The target was a four helix bundle protein.

Target sequence: MKEIIKNRTKKFASDCWKLCSKFPISREYNAYCNQLIRCSSSVGANYRAACRAKSTADFINKLKIVEEEADESMYFLELFSEITDKEKIEINRLHKEVNEILSIIVSSIKTIRSRTQKS

Starting nanobody (VHH), numbered sequentially along the chain: QLQLVESGGGLVQAGGSMRLSCAASGTIDDYLMGWHRQAPGKQRELVARILKDRTAYDDSVKGRFTISRDNTKNTVYLQMNSLKVEDTAVYYCAALDIYSSRHSGNYKYWGQGTQVTVSS

Modelled complex:
Amino acid sequence: MKEIIKNRTKKFASDCWKLCSKFPISREYNAYCNQLIRCSSSVGANYRAACRAKSTADFINKLKIVEEEADESMYFLELFSEITDKEKIEINRLHKEVNEILSIIVSSIKTIRSRTQKS
Amino acid sequence: QLQLVESGGGLVQAGGSMRLSCAASGTIDDYLMGWHRQAPGKQRELVARILKDRTAYDDSVKGRFTISRDNTKNTVYLQMNSLKVEDTAVYYCAALDIYSSRHSGNYKYWGQGTQVTVSS
């Protein structure tokens, strides 16, 4: 499971870069592109950091960061849909993919918290 | 805190070439790095960006400028060929940390800039 999510998050970041590369580097698109590139790259980077966590508490805290960055990525993809008519299919695909990643992360946190509350 | 220092600017004739360097005070592996420029009386604009092996360029410089990085030297380069008078500007190196949980998409760390002057 961890290797699957590492690969999906890496692919997601790469695809967001490719999406942004289809738009001109102009002041209006550049700000949104920088934001999407940052948060989409941060999802995978922080997931890898979570996989090297020192404790369960550390793992949960790092997964919360992944959750935040995944949610932020969805937000900026929604903003892309509002500022352009281009690339609608790819924007929607990426939005769906990161929503699935987010759901996996949220479920992982809930499962871990449920196990630690049993003791 | 990452510190960035640009170098390599100066006076060059139109059609000439110049290479800018941006030395970082630490590792740049996980930073989105960008070269920006600000011409007199104009707003600062992104010229090129790099993250790992991915690059992108403004249309006005595509085919003439090449952004690259050397992670062993923590340095980003901008190779500028076929320079034009309109390329005259102060060139800034900037960095954005992809590990940050903050919501800002703007480049956080900036160098002081290096002047590039292209004469006819």

All structures and changes in binding described here were predicted by computation, and none was measured in the laboratory.

## Variant 1: Arg54Val

Arg54Val, in the binder's CDR2 loop, came out behind the starting design in the prediction. It replaced a long, positively charged side chain with a short, branched hydrophobic one. Neither design was placed reliably on the target, so contacts could not explain the difference. The starting design remained the template, the best design so far and the basis for the next edit.

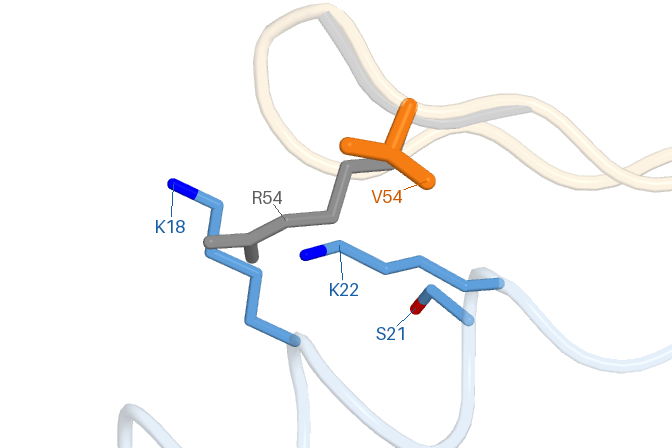
Arg54Val in overlaid binders near target Lys18, Ser21 and Lys22, with the old side chain gray, the new one orange and target residues blue. Only one of the repeated predictions is pictured each time, with dashes for its possible hydrogen bonds; the discussion ignores those that don't recur across predictions.

## Variant 2: Ala56Tyr and Tyr99Thr

With Ala56Tyr in CDR2 and Tyr99Thr in CDR3, the binder was predicted to bind more weakly than the template. One loop gained an aromatic ring while the other lost one. The binding geometry was uncertain before and after, and the two effects could not be separated.

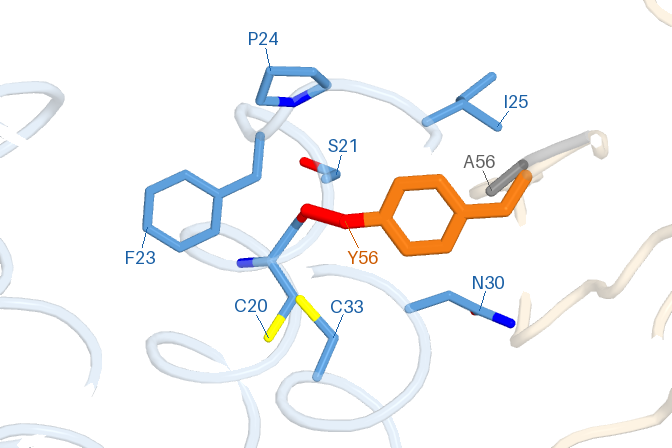
Ala56Tyr in overlaid binders, with target residues including Cys20, Ser21, Phe23 and Ile25.

## Variant 3: Leu32Ala

The CDR1 edit Leu32Ala fell behind in the prediction. Trimming leucine to a methyl group removed hydrophobic surface, but without a dependable model of the complex it was unclear what that surface had touched.

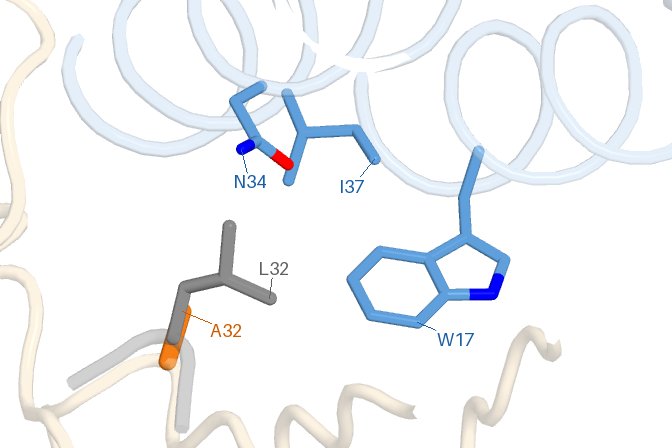
Leu32Ala beside target Trp17, Asn34 and Ile37.

## Variant 4: Leu51Ile

Leu51Ile, in CDR2, gave weaker predicted binding. The side chain kept its size and hydrophobic character, while its branch moved closer to the backbone. Shape may therefore have mattered here, although there were no trustworthy contacts to confirm it.

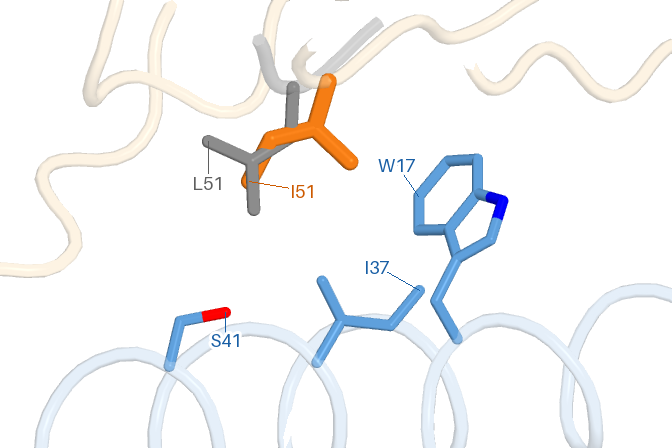
Leu51Ile with target Trp17, Ile37 and Ser41.

## Variant 5: Ile98Arg

The variant carrying Ile98Arg in CDR3 came out behind the template in the prediction. A compact hydrophobic residue had become long, flexible and charged. Such a side chain is costly to bury, but the binder's placement was too uncertain to establish that as the cause.

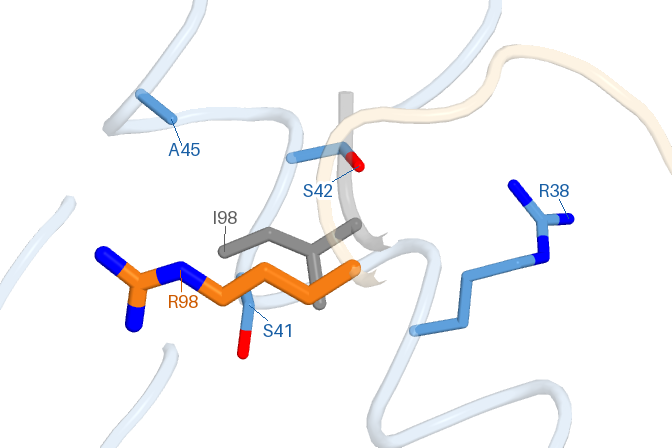
Ile98Arg near target Arg38, Ser41, Ser42 and Ala45.

## Variant 6: Ile50Asp and Ala56Leu

Two CDR2 edits, Ile50Asp and Ala56Leu, together weakened predicted binding. The first put a charge in place of a hydrophobic group, and the second enlarged a very small side chain. Either could have disturbed the loop, and no reliable contacts distinguished them.

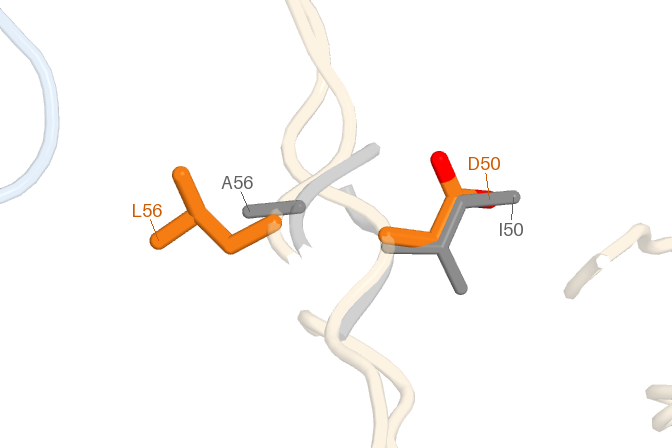
Ile50Asp and Ala56Leu in overlaid binders, with no target residue near enough to draw.

## Variant 7: Arg54Val and Gly105Asp

Combining Arg54Val in CDR2 with Gly105Asp in CDR3 left the variant behind in the prediction, again without a well-defined complex. Aspartate added negative charge and restricted a backbone that glycine had left flexible. Since the valine edit had also lost on its own, the result said little about position 105.

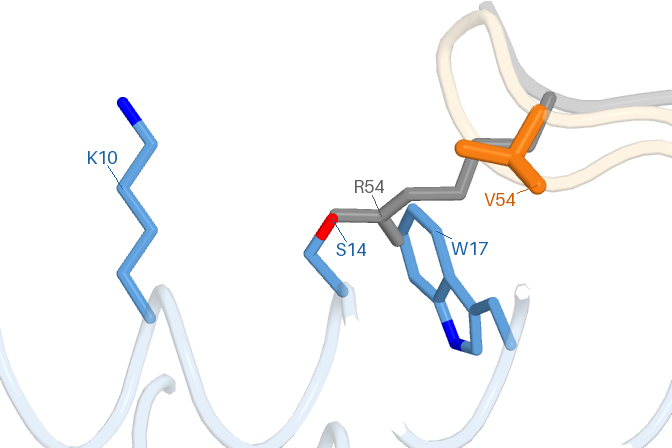
Arg54Val with target Lys10, Ser14 and Trp17.

## Variant 8: Tyr57Met and Ile98Asn

A binder with Tyr57Met in CDR2 and Ile98Asn in CDR3 was predicted to bind more weakly. An aromatic ring gave way to a flexible chain, and a hydrophobic residue to a polar amide. With the docking unresolved, neither edit could be singled out.

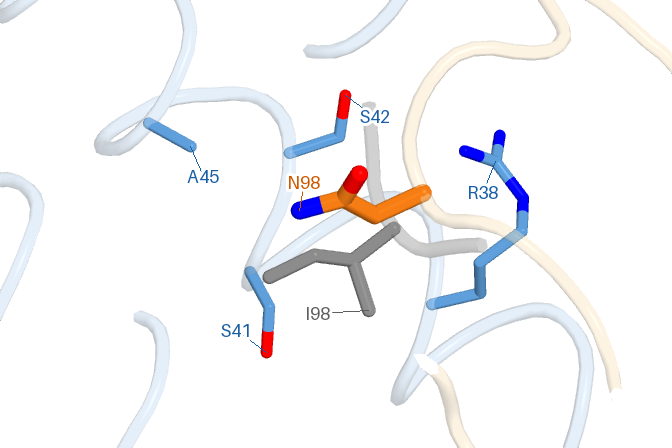
Ile98Asn beside target Arg38, Ser41, Ser42 and Ala45.

## Variant 9: Ile98Leu and His103Arg

The CDR3 pair Ile98Leu and His103Arg trailed the template in the prediction. These edits shifted a hydrophobic branch and added positive charge to the loop. The modelled complexes were too uncertain to show which mattered.

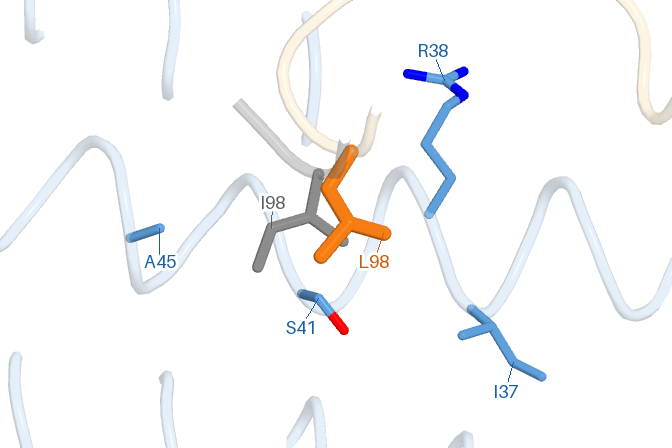
Ile98Leu near target Ile37, Arg38, Ser41 and Ala45.

## Variant 10: Ile98Glu

With Ile98Glu in CDR3, predicted binding was weaker. Both a positive and a negative residue had now lost as single edits at this position. That suggested a preference for an uncharged, perhaps hydrophobic side chain, though no dependable contacts supported the inference.

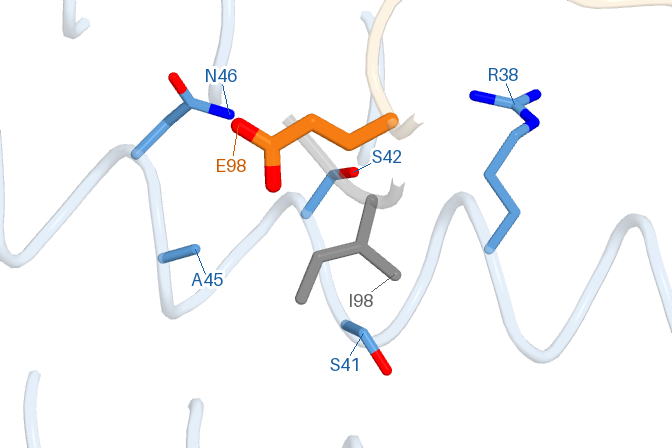
Ile98Glu with target Arg38, Ser41, Ser42, Ala45 and Asn46.

## Variant 11: Asp58Tyr

Asp58Tyr, in CDR2, came out behind in the prediction. It removed a negative charge and introduced a bulky ring, and the binder's uncertain placement left the cause open. The template was still the starting design.

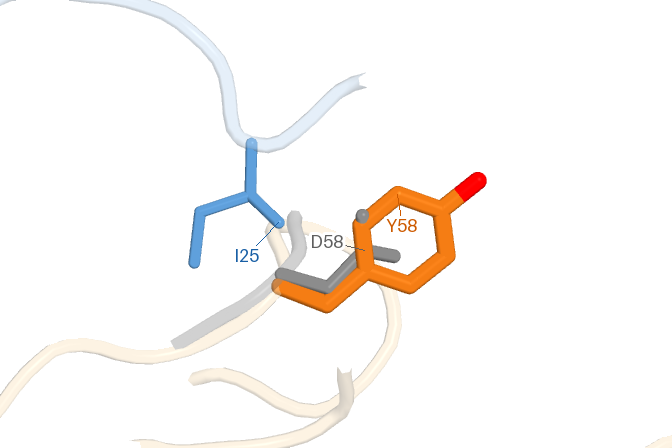
Asp58Tyr beside target Ile25.

## Variant 12: Asn106Asp

Asn106Asp, in CDR3, came out ahead in the prediction, and this variant became the template. Exchanging an amide for a carboxylate added negative charge with almost no change in size. The binder now took up a credible position on the target, yet Asp106 made no consistent contact with it, so no direct interaction explained the gain. The charge may have altered the loop's conformation or complemented basic target residues such as Arg38.

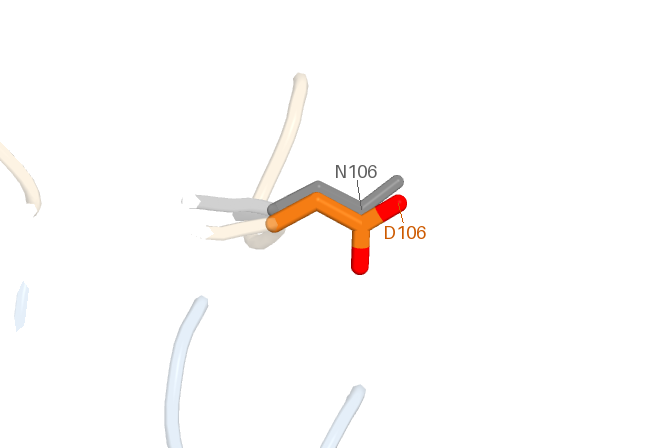
Asn106Asp, with no target residue close enough to be shown.

## Variant 13: Arg54Val

On the template carrying Asp106, the CDR2 edit Arg54Val was predicted to weaken binding. Arg54 had hydrogen-bonded to target Ser14 and rested against both Ser14 and Trp17. Valine has neither arginine's reach nor its hydrogen-bonding groups, which may explain why the variant could no longer be placed reliably.

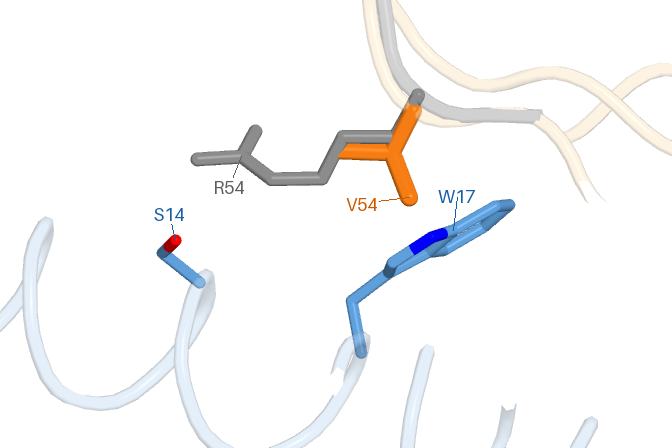
Arg54Val in overlaid binders, with target Ser14 and Trp17.

## Variant 14: Arg49His and His103Trp

Together, Arg49His in CDR2 and His103Trp in CDR3 fell behind in the prediction. In the template, Arg49 lay against target Trp17 and Ile37, while His103 only grazed target Gln35, Arg38 and Glu72. The variant had no well-defined binding position. Histidine may have been too short at 49, or tryptophan too bulky for the polar surroundings of 103, but neither edit was tested alone.

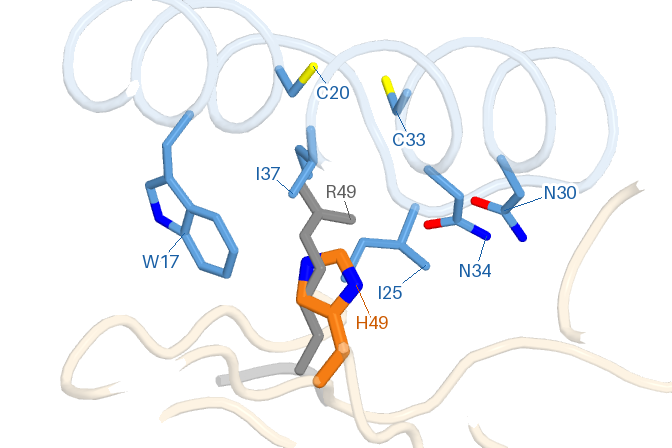
Arg49His among target residues including Trp17, Cys20, Asn34 and Ile37.

## Variant 15: Ala56Tyr

With Ala56Tyr as its only new edit, the binder was predicted to bind more weakly. The small CDR2 alanine had made light contact with target Trp17, Ser21 and Ile25, whereas the tyrosine variant's docking was uncertain. If a methyl group already reached that surface, there was probably little room for an aromatic ring.

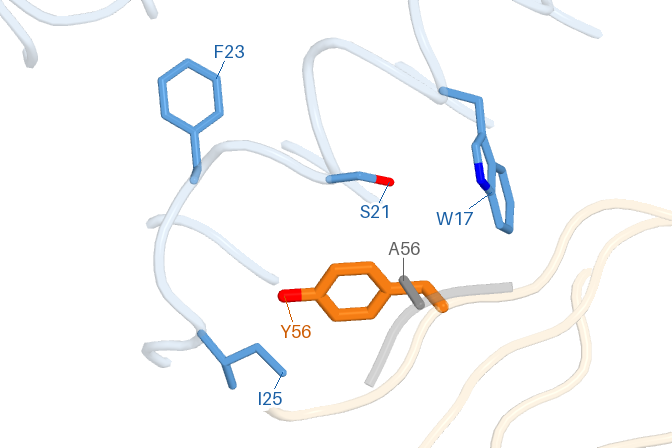
Ala56Tyr near target Trp17, Ser21, Phe23 and Ile25.

## Variant 16: Ile98Leu

On its own, the CDR3 edit Ile98Leu came out behind in the prediction. Ile98 had sat against target Ser41 and formed a backbone hydrogen bond with target Ser42. With leucine, no reliable arrangement remained. Hydrophobicity alone thus seemed insufficient: isoleucine's branch next to the backbone may have fitted the target helix or supported the loop in a way that leucine, arginine and glutamate did not.

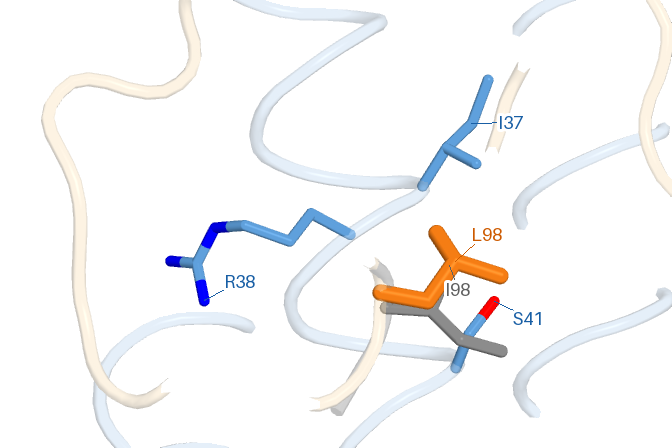
Ile98Leu beside target Ile37, Arg38 and Ser41.

## Variant 17: Arg102Asp and Lys108Asp

With Arg102Asp and Lys108Asp, both in CDR3, the binder was predicted to bind far more tightly. The two edits joined Asp106 in the template.

Direct contacts did not account for the gain. Arg102 had made a backbone hydrogen bond with target Arg38, Lys108 had had no consistent target partner, and neither new aspartate held a persistent contact. The two reversals did, however, lower the binder's net charge by four units, which plausibly suited a target face bearing Arg38 and other basic residues. The credit belonged to the pair, since neither edit was isolated.

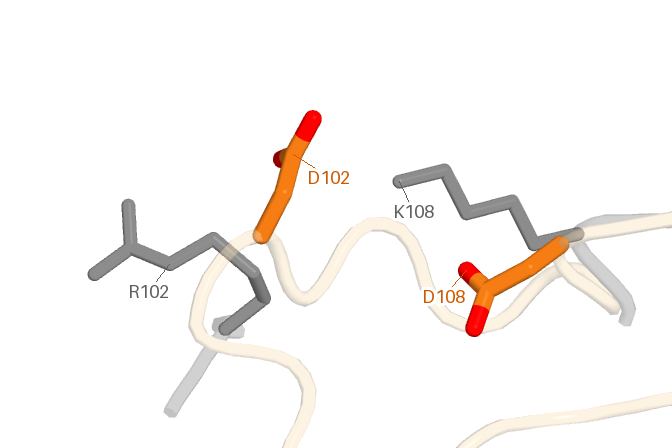
Arg102Asp and Lys108Asp in overlaid binders, with no target residue near enough to draw.

## Variant 18: Arg54Asn

The CDR2 edit Arg54Asn came out far ahead in the prediction and was carried into the template. Arg54 had lain against target Ser14 and Trp17, whereas Asn54 rested against target Lys18.

Neighboring contacts shifted as well. Binder Leu32 lost its packing against target Trp17, and binder Arg49 exchanged its contacts with Trp17 and Ile37 for a hydrogen bond to the backbone of target Cys20. Binder Leu51 now met target Ile37, and binder Lys52 met target Trp17.

A shorter, neutral residue may have let CDR2 settle differently while avoiding repulsion from Lys18. Valine was also short and neutral, however, and had lost on earlier templates. Asparagine's polar amide, or its tolerance of tight turn conformations, may therefore have mattered too.

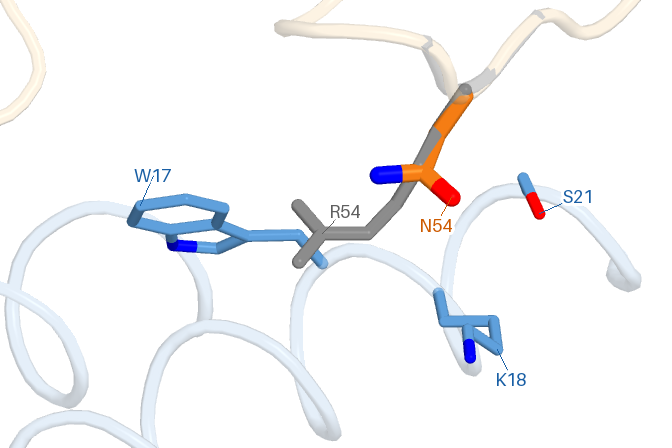
Arg54Asn in overlaid binders, with target Trp17, Lys18 and Ser21.

## Variant 19: Leu32His and Ala56Asp

Leu32His in CDR1 and Ala56Asp in CDR2 together gave far weaker predicted binding, and neither was kept. Leu32 had only brushed target Asn34 and Ile37, while Ala56 had nestled against target Ser21 and Ile25. The variant lacked a dependable binding position. Pressing a carboxylate against hydrophobic Ile25 could have been costly, and every variant that enlarged residue 56 had lost, but the histidine may also have contributed.

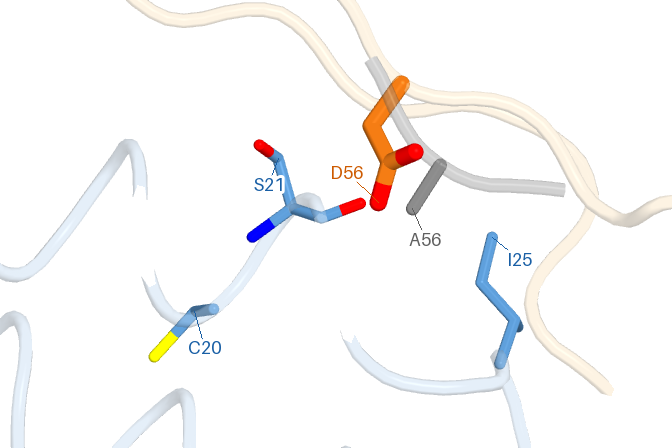
Ala56Asp near target Cys20, Ser21 and Ile25.

## The final design

Variant 18 was the best overall and came out far ahead of the starting design in the prediction. It carried Arg54Asn, Arg102Asp, Asn106Asp and Lys108Asp.

Final sequence: QLQLVESGGGLVQAGGSMRLSCAASGTIDDYLMGWHRQAPGKQRELVARILKDNTAYDDSVKGRFTISRDNTKNTVYLQMNSLKVEDTAVYYCAALDIYSSDHSGDYDYWGQGTQVTVSS

Its interface was modelled with confidence. In CDR2, Leu51 and Lys52 covered target Trp17, with Leu51 also reaching Ile37. Asn54 met target Lys18, and Arg49 hydrogen-bonded to the backbone of target Cys20. Binder Ala56, Asp58 and framework Leu46 gathered around Ile25 in a target loop, while framework Gln43 hydrogen-bonded to target Arg27.

CDR3 lay along a target helix. Leu96 rested against target Asn34 and Arg38, Ile98 against Trp17, Ile37 and Ser41, and Tyr99 against Ser41 and Ala45. Target Arg38 formed backbone hydrogen bonds with binder Asp97, Asp102 and Asp106, and in this model a salt bridge with Asp108. Further hydrogen bonds linked binder His103 to target Gln35 and Glu72, and binder Gly105 to target Asn34.

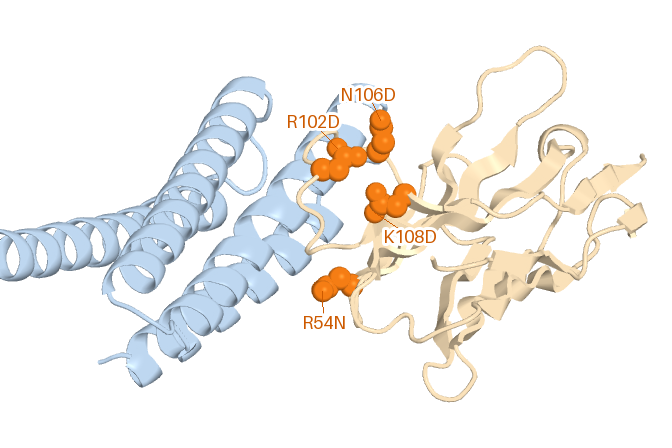
The whole final complex, with the target pale blue, the binder pale orange and the side chains that differ from the start as orange spheres.

## What the predictions favored

Against this target, the predictions favored hydrophobic packing around its Trp17 and Ile37, together with an acidic CDR3 around its Arg38. The packing appeared to depend on shape, with leucine preferred at binder position 51 and isoleucine at 98. Aspartate was favored at 106 and, as a pair, at 102 and 108. In CDR2, the preferred residues were a neutral, polar asparagine at 54 and a small alanine at 56.

The edits to avoid were valine at 54, bulk at 56, either charge at 98, swaps between leucine and isoleucine at 51 or 98, alanine at 32 and tyrosine at 58. Binder Arg49, Tyr99, His103 and Gly105 also carried interface contacts and seemed worth keeping, although their replacements were tested only alongside other edits.